The target is methylated-DNA--protein-cysteine methyltransferase from Actinomycetes, or possibly one domain of it.

Target sequence: MDSPIGPLTLLASPRGLTHILFGAGESTDSPIVTQTQRELEEYFAGRRQEFTVPLDWGAATGFRHRVQRHLLSIEYGQTSHYGEIAAALGKPGAARAVGSGCRTNPLPIVVPCHRVLRADGSLGGYAGGLAAKEYLLGVEGLHLAVPHRS

Starting minibinder, 72 residues: SRRYMDVLRRARRAYRALLEAGLEEAADEFLAEVQRLLRERRSAEEILAVMRRFRDRVGGPTGEELERIINQ

Structure prediction before any mutation:
Amino acid sequence: MDSPIGPLTLLASPRGLTHILFGAGESTDSPIVTQTQRELEEYFAGRRQEFTVPLDWGAATGFRHRVQRHLLSIEYGQTSHYGEIAAALGKPGAARAVGSGCRTNPLPIVVPCHRVLRADGSLGGYAGGLAAKEYLLGVEGLHLAVPHRS
Amino acid sequence: SRRYMDVLRRARRAYRALLEAGLEEAADEFLAEVQRLLRERRSAEEILAVMRRFRDRVGGPTGEELERIINQ
């Protein structure tokens, strides 16, 4: 699908959405993808704050998956920090491993890894590029909360 | 609406509480039920009812935390 952050490829199983990929590609022909497209369009238009499309994590396990599930607890229009998430998961000092969980998130936007910042309020990284991360934060009204970079 | 959005914020706090207590299966099931109610455009009262069921299911300190979240 086309989007303000470039083309997105949407993949689903019968149980739920499995991937949102940055870049053009062949999306799954399914009602789950149709629902995801509608919800993403509403989100980009500023009309949706909560996604309701079912997710299929598959056989995902381990710390990265624990990070990714925790991201779903970050509210629209709010942020968290890598170290804060590491501490919440019982592994203070594991901020780099949290970053790995964010970078490997199979469901960006819907699972809101764009809401995770460095402790100083700078963006850090993003699988879709920093311009996309900045855009998503702007949709949520968070652009004003990001520190000025000079 | 303001009331509906407030109940969604409580549901998100409940989900976070379940995760932080290490109750990952309960957290996944809770999230799936809330998302189903949202897809079906069900009421804020039905979302609160899900929260109460999980409060009773998990009990203990986490159940007490869910009770505090529900009653905000």

All structures and binding outcomes here are computed predictions, and none has been measured at the bench.

## Candidate 1: Arg12→Ala

Arg12→Ala in the binder's first helix likely makes a poorer binder than the starting design, which is the current lead. Alanine removes a long, positively charged side chain. Neither version docks reliably in the models, so the loss cannot be traced to a particular contact.

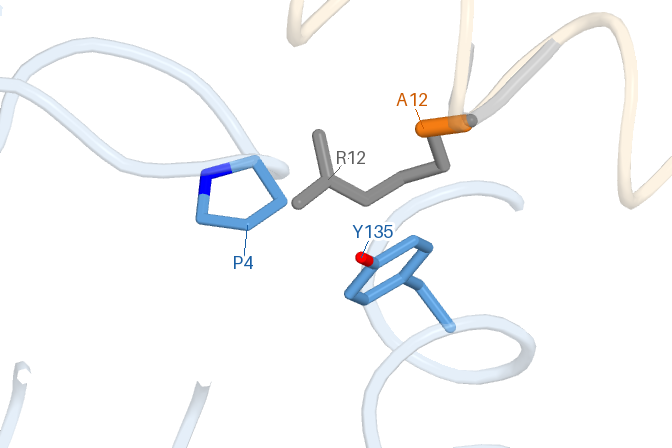
Arg12→Ala with the old binder laid onto the new pose, showing the old side chain in gray, the new one in orange, and target Pro4 and Tyr135 in blue. These views use one predicted model apiece and draw its polar contacts as dashes; the text goes by what most predictions agree on, which may be fewer bonds.

## Candidate 2: Arg39→Glu

The binder is changed by Arg39→Glu in helix 2, and the predicted result is impaired binding. This reverses a charge while keeping a side chain that suits a helix. With the binder's placement uncertain before and after, there are no dependable contacts to explain the decline.

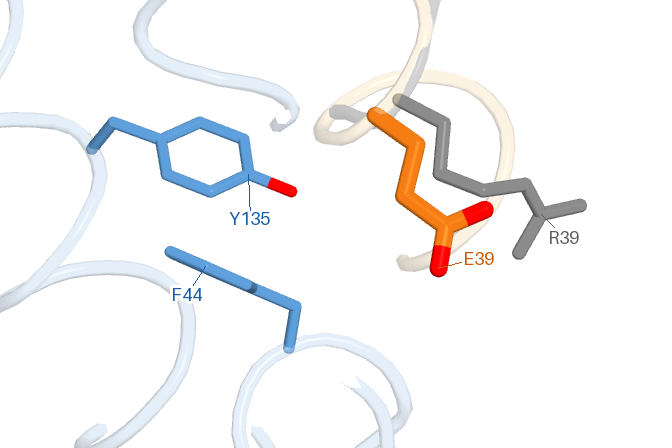
Arg39→Glu with target Phe44 and Tyr135, the old binder overlaid on the new pose.

## Candidate 3: Leu38→Thr

The Leu38→Thr variant is expected to bind more weakly than the current lead. Threonine is smaller, more polar and branched close to the backbone, so it may cost helix 2 both stability and hydrophobic surface. That is an inference from chemistry alone, as neither design finds a convincing position on the target.

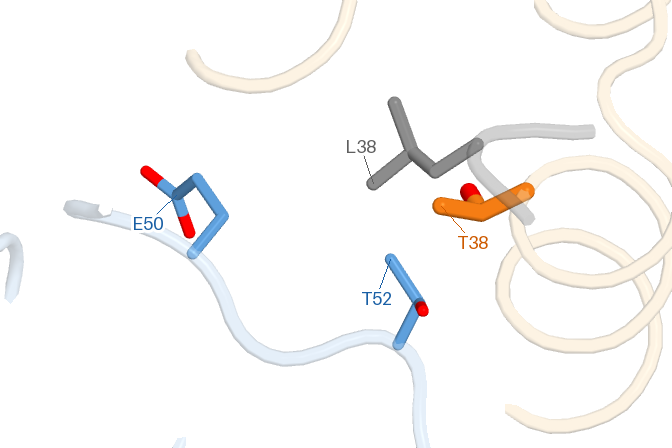
Leu38→Thr with target Glu50 and Thr52.

## Candidate 4: Arg16→Trp

Arg16→Trp in helix 1 gives what is predicted to be a poorer binder. A large aromatic ring can anchor an interface when it has somewhere to sit, but the docking remains unresolved here, and the edit is dropped.

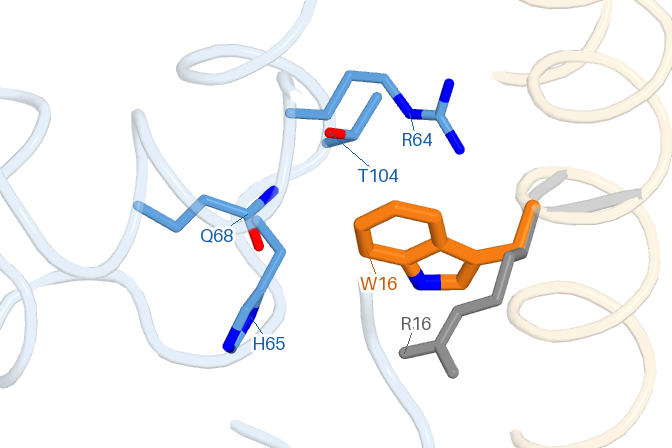
Arg16→Trp with target Arg64, His65, Gln68 and Thr104, the old binder superimposed on the new pose.

## Candidate 5: Gln35→Glu and Arg39→Leu

Helix 2 takes Gln35→Glu and Arg39→Leu together, and the computed effect is a loss of binding strength. The pair makes this stretch of the binder more negative without settling where it binds. Neither edit can be blamed separately, and the starting design remains the current lead.

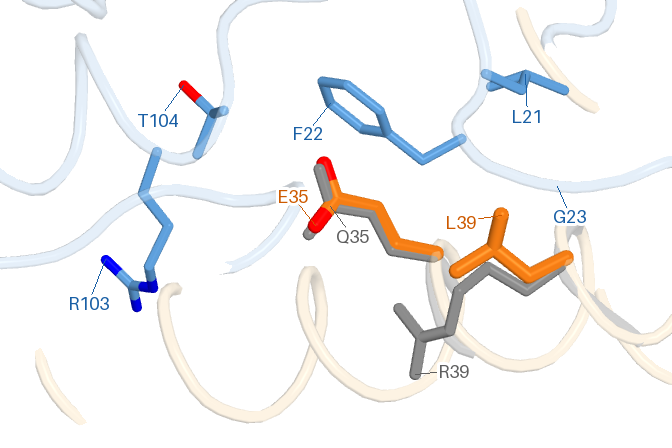
Gln35→Glu and Arg39→Leu with target Leu21, Phe22, Gly23, Arg103 and Thr104, the old binder laid onto the new pose.

## Candidate 6: Leu8→Phe

The Leu8→Phe variant is predicted to show weaker binding than the current lead. This helix 1 position stays hydrophobic but becomes bulkier and flatter. The modelled complex is again too uncertain to say why that hurts, and Leu8 stays.

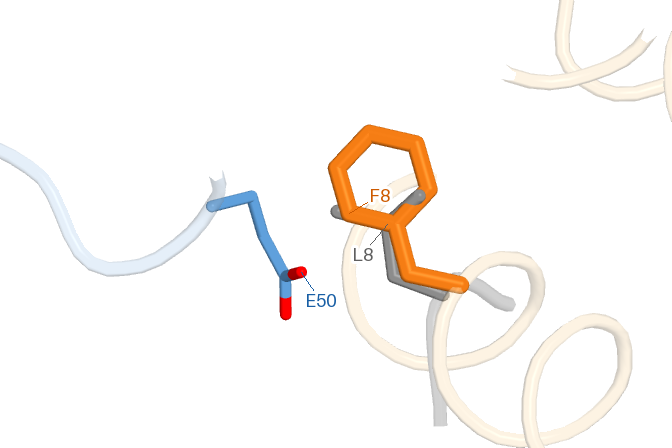
Leu8→Phe with target Glu50.

## Candidate 7: Leu31→Glu

Leu31→Glu in helix 2 makes a better binder in the predictions, and this candidate becomes the current lead. Where the starting design has no clear placement, this one has a defined interface: binder Glu31 forms a salt bridge with target Arg69 and rests against target Leu72.

Glutamate plausibly suits the spot because its carboxylate can pair with the arginine while its methylene groups meet the leucine. That charge pairing may help fix the binder's orientation in this sequence background.

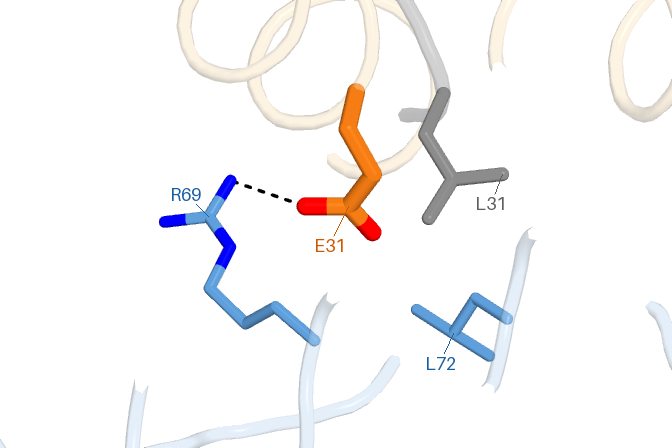
Leu31→Glu with target Arg69 and Leu72.

## Candidate 8: Gln35→Glu

The binder is changed by Gln35→Glu alone, and what follows is a large predicted loss of binding. In the current lead, binder Gln35 on helix 2 lies against target Leu55 and hydrogen bonds to its backbone. With glutamate, the binder no longer docks reliably.

The side chains are almost the same shape, which points to chemistry as the cause. Glutamine's neutral amide can donate a hydrogen bond, whereas a carboxylate can only accept and is costly to remove from water. Gln35 is kept.

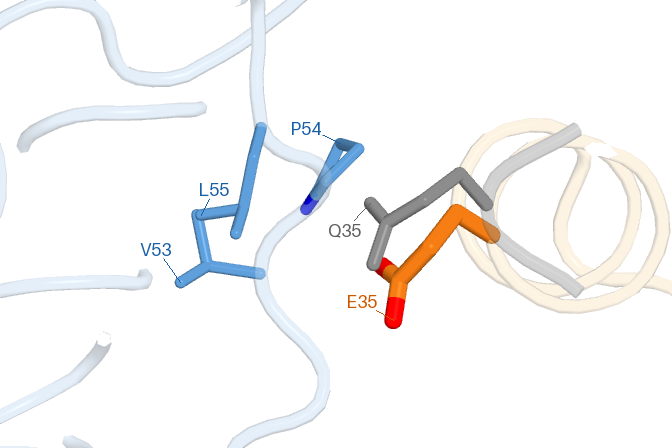
Gln35→Glu with target Val53, Pro54 and Leu55, the variant laid onto the earlier design's pose.

## Candidate 9: Arg3→Tyr and Tyr15→Phe

The variant carrying Arg3→Tyr and Tyr15→Phe, both in helix 1, is expected to bind more strongly, and both edits go forward in the current lead. Binder position 3 makes no lasting target contact as either residue. Binder Tyr15 lies against target Arg69, Leu72 and Ser73 and hydrogen bonds to the Arg69 backbone; Phe15 keeps the packing and gives up the bond. Elsewhere, binder Met5 loses contact with target Glu50.

The hydrogen bond is apparently dispensable, and the ring may be what matters. Still, the gain cannot be assigned to Phe15, because Tyr3 could act indirectly through the binder's net charge or helix.

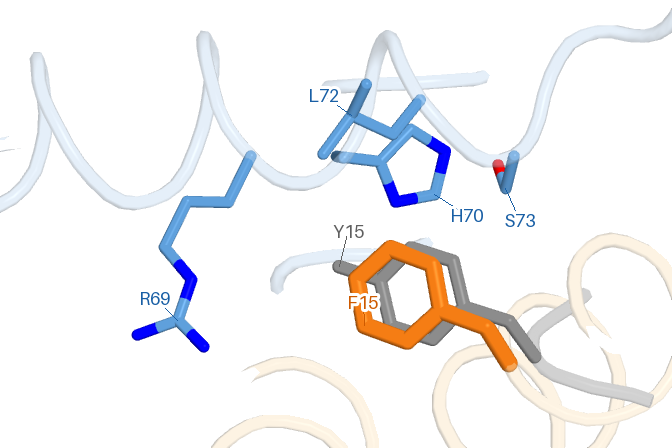
Tyr15→Phe with target Arg69, His70, Leu72 and Ser73.

## Candidate 10: Arg9→Leu

Arg9→Leu in helix 1 yields a much poorer binder by prediction. Binder Arg9 only grazes target Gln49, Glu50 and Glu75, yet the leucine variant loses its defined placement altogether.

Such light contacts do not explain so large an effect. One possibility is that a positive charge near the target's glutamates helps even without a steady salt bridge. The edit is dropped.

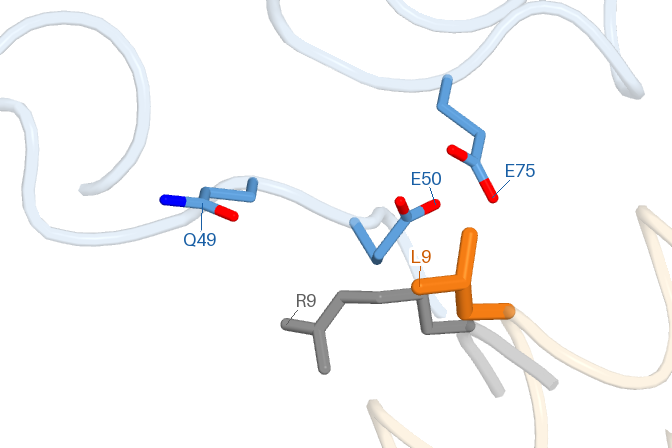
Arg9→Leu with target Gln49, Glu50 and Glu75.

## Candidate 11: Tyr4→Arg

The binder takes Tyr4→Arg near the start of helix 1, and modelled binding is severely impaired. Binder Tyr4 sits against target Thr52, which the arginine only brushes. A rigid ring probably covers the threonine better than a flexible, charged chain that prefers water. The current lead is unchanged.

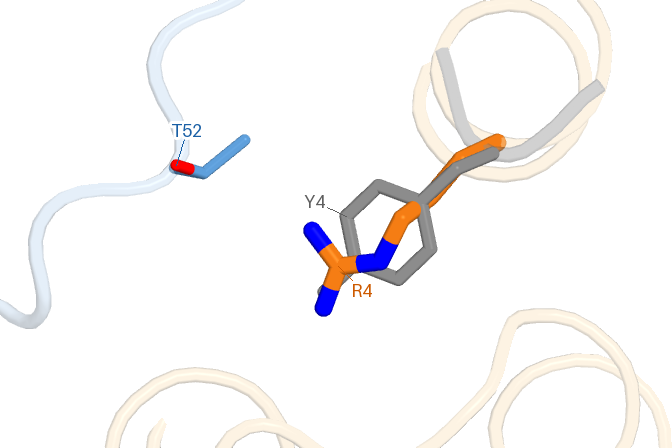
Tyr4→Arg with target Thr52.

## Candidate 12: Arg12→Phe

The Arg12→Phe variant is expected to bind far more weakly than the current lead. Binder Arg12 forms a salt bridge with target Glu50 and leans on target Leu72, and with phenylalanine no dependable complex emerges.

Arginine offers both a hydrocarbon stem and a charged tip, and an aromatic ring can at best replace the first. Alanine also fares worse here in candidate 1, consistent with a need for reach and positive charge. Arg12 stays.

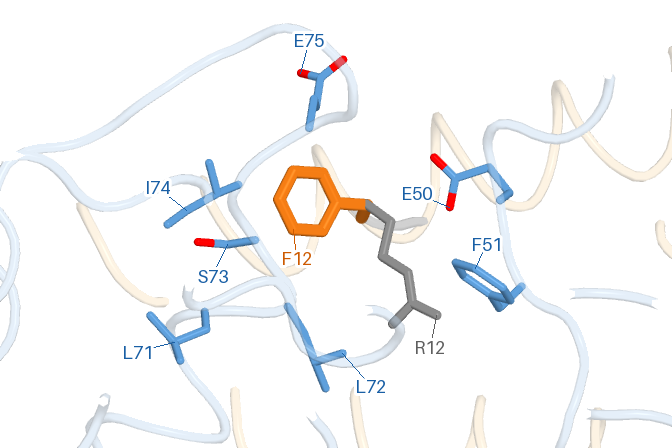
Arg12→Phe with target Glu50, Phe51, Leu71, Leu72, Ser73, Ile74 and Glu75, the variant overlaid on the earlier design's pose.

## Candidate 13: Glu31→Asp

Glu31→Asp in the binder is predicted to make a poorer binder than the current lead. Aspartate keeps the salt bridge and packing with target Arg69 but, being a methylene shorter, no longer meets target Leu72. Binder Phe15 also comes away from target Leu72 and Ser73.

There are gains along helix 1: Met5 touches target Glu50, Arg9 forms a salt bridge with it, and Arg12 hydrogen bonds to the backbone of target Phe51. That the candidate still loses suggests that packing around Leu72 is worth more than these additions.

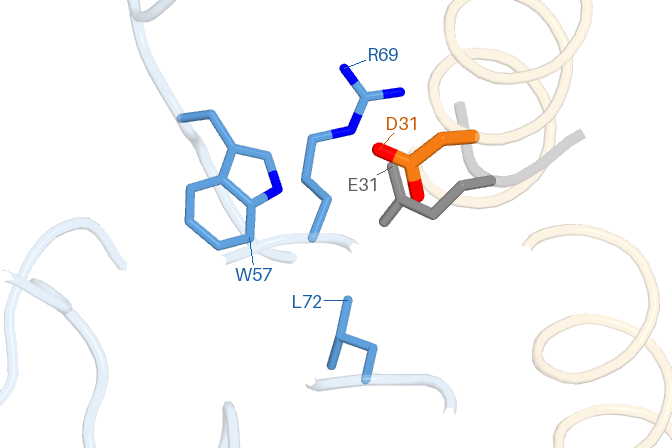
Glu31→Asp with target Trp57, Arg69 and Leu72.

## Candidate 14: Glu31→Leu

The binder is changed by Glu31→Leu, restoring the starting residue, and the predicted result is enhanced binding. This becomes the current lead. Leu31 gives up the salt bridge but still nestles against target Arg69 and Leu72. Binder Met5 regains contact with target Glu50, binder Asp28 loses contact with target Arg69, and binder Arg12 ends up near the similarly charged target Arg115.

Candidate 7 favors exactly the opposite swap, and the difference is that the binder now carries Tyr3 and Phe15. A reasonable reading is that glutamate helps establish the docking in the earlier background, while leucine's hydrophobic fit pays off once the binder can find its place without that help. Both reach target Leu72, which aspartate does not.

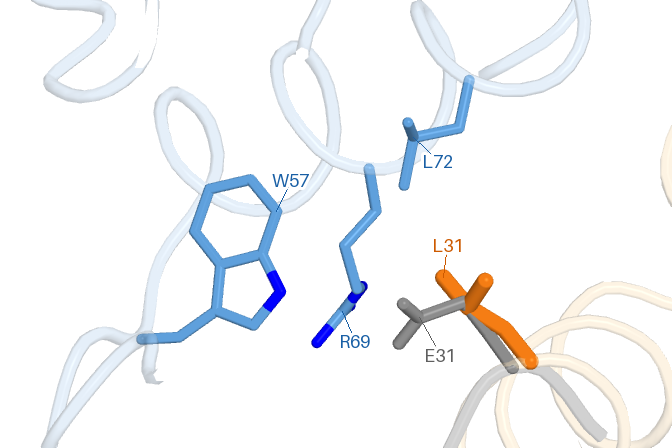
Glu31→Leu with target Trp57, Arg69 and Leu72.

## Candidate 15: Arg9→Lys and Phe15→Met

The variant with Arg9→Lys and Phe15→Met is expected to bind about as well as the current lead, which stays in place. Binder Lys9 keeps arginine's contact with target Glu50 and adds packing and a hydrogen bond with target Gln49. Binder Met15 holds on to target Arg69 but loses the ring's contacts with Leu72 and Ser73.

On helix 2, Glu24 gains a salt bridge with target Arg69 and Asp28 touches the same residue, while Arg39 loses its hydrogen bond to the backbone of target Arg15. The edits may offset each other, or each may be nearly neutral.

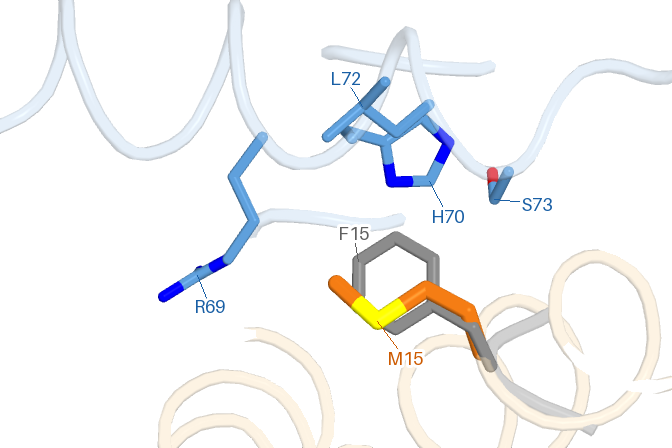
Phe15→Met with target Arg69, His70, Leu72 and Ser73.

## Candidate 16: Arg39→Val

Arg39→Val in helix 2 gives a far poorer binder in the models. Binder Arg39 lies along target Arg15 and Pro54 and hydrogen bonds to the Arg15 backbone, despite the like charges. Valine retains only the Pro54 contact. Binder Arg41 also loses its hydrogen bond to target Gln35, although binder Met5 picks up target Arg48 and binder Arg12 moves away from target Arg115.

Separating like charges looks attractive on paper, but the lost packing and hydrogen bonds seem to matter more. Valine's low helix propensity may add to the cost. Arg39 is kept.

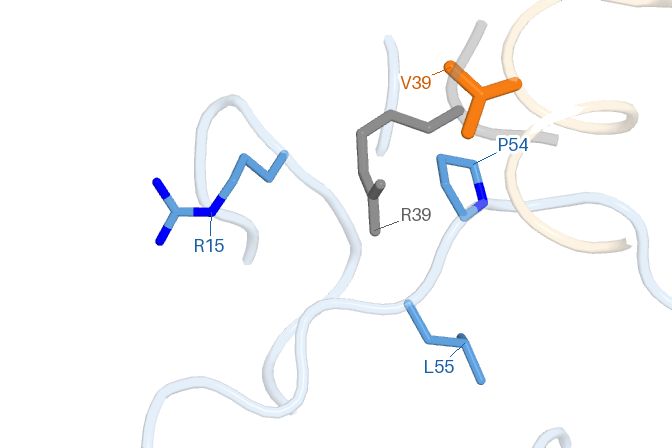
Arg39→Val with target Arg15, Pro54 and Leu55.

## Candidate 17: Phe15→Tyr and Gln35→Asn

The binder receives Phe15→Tyr and Gln35→Asn, and computed binding falls sharply. In the current lead, Phe15 covers target Arg69, Leu72 and Ser73, while Gln35 touches target Leu55 and bonds to its backbone. The variant has no trustworthy docking and is set aside.

Asparagine may be too short to reach that backbone. However, the candidate also restores the pairing of Tyr15 with Leu31 found in the poorly docked starting design, so either edit or both could be responsible.

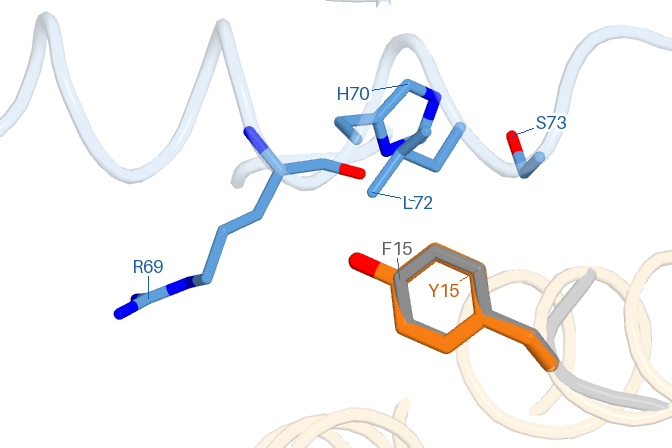
Phe15→Tyr with target Arg69, His70, Leu72 and Ser73, the variant superimposed on the earlier design's pose.

## Candidate 18: Arg16→Gln and Gln35→Glu

The variant combining Arg16→Gln and Gln35→Glu is predicted to bind more weakly than the current lead. Binder Gln16 touches target Ser73, as the arginine does. Binder Glu35 abandons target Leu55 and its backbone, instead forming a hydrogen bond with target Trp57 and a salt bridge with target Arg69.

Unlike in candidate 8, glutamate finds alternative partners, yet the design still loses ground. This fits a preference for the Leu55 interaction, though removing the charge at position 16 may contribute. Neither edit is carried forward.

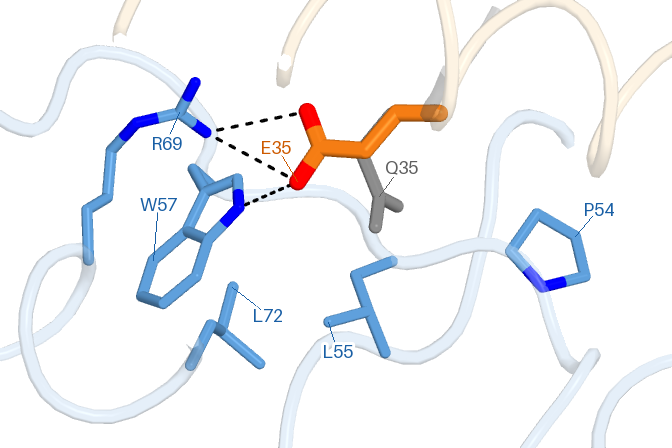
Gln35→Glu with target Pro54, Leu55, Trp57, Arg69 and Leu72.

## Candidate 19: Met5→Leu

Met5→Leu in helix 1 is predicted to make a better binder, and it becomes the current lead. Binder Met5 rests against target Glu50 and Thr52, whereas Leu5 only skims target Arg48, Glu50 and Thr52. The lighter contacts do not explain the gain. A less flexible side chain might steady the helix or let its neighbors sit better, but that is conjecture.

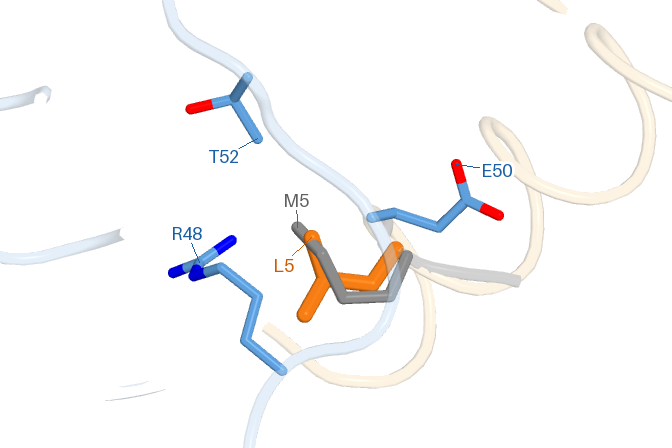
Met5→Leu with target Arg48, Glu50 and Thr52.

## The resulting design and what the target wants

Candidate 19 is the best design overall, with a confidently modelled interface and far stronger predicted binding than the start. It carries Arg3→Tyr, Met5→Leu and Tyr15→Phe, with position 31 back at leucine.

Final sequence: SRYYLDVLRRARRAFRALLEAGLEEAADEFLAEVQRLLRERRSAEEILAVMRRFRDRVGGPTGEELERIINQ

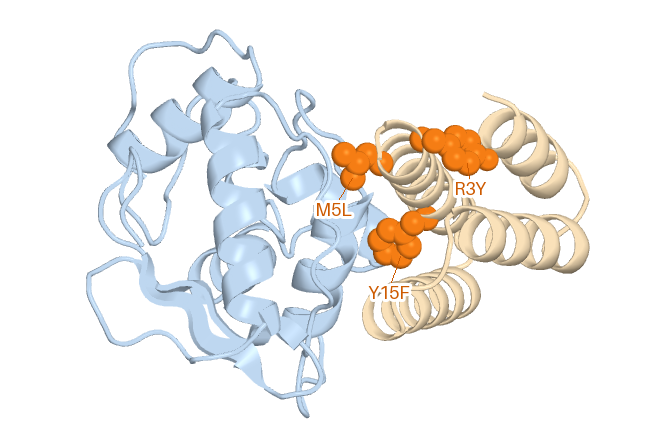
The whole final complex, with the target in pale blue, the binder in pale orange, and the changed side chains Tyr3, Leu5 and Phe15 as orange spheres.

The predictions favor nonpolar packing against the target helix bearing Arg69, Leu72 and Ser73, supplied by binder Phe15 and Leu31, with Leu19 against target His70. Methionine at position 15 is tolerated alongside Lys9. In the final model, the salt bridges in this area come from binder Glu24 to target Arg66 and binder Asp28 to target Arg69, though neither is tested by an edit.

Toward target Glu50 and Glu75, the models favor long, positive side chains on helix 1. Binder Arg12 forms a salt bridge with Glu50 and bonds to the backbone of target Leu72, Arg9 sits against Glu50, and Arg13 and Arg16 pair with Glu75. Target Thr52 is covered by binder Tyr4, Leu8 and Leu38, where aromatic or aliphatic bulk appears preferable. On helix 2, the predictions favor a neutral glutamine at position 35 for the target Leu55 backbone and a long arginine at 39 against target Arg15 and Pro54. Just beyond, binder Arg41 hydrogen bonds to target Gln35.

The edits to avoid, by these predictions, are those that strip the positive charge from binder position 9 or 12, trade the ring at 4 for arginine, make 35 acidic, or shorten 31 to aspartate or 39 to valine. The choice between leucine and glutamate at 31 depends on the rest of the binder, and with Tyr3 and Phe15 in place the predictions favor leucine.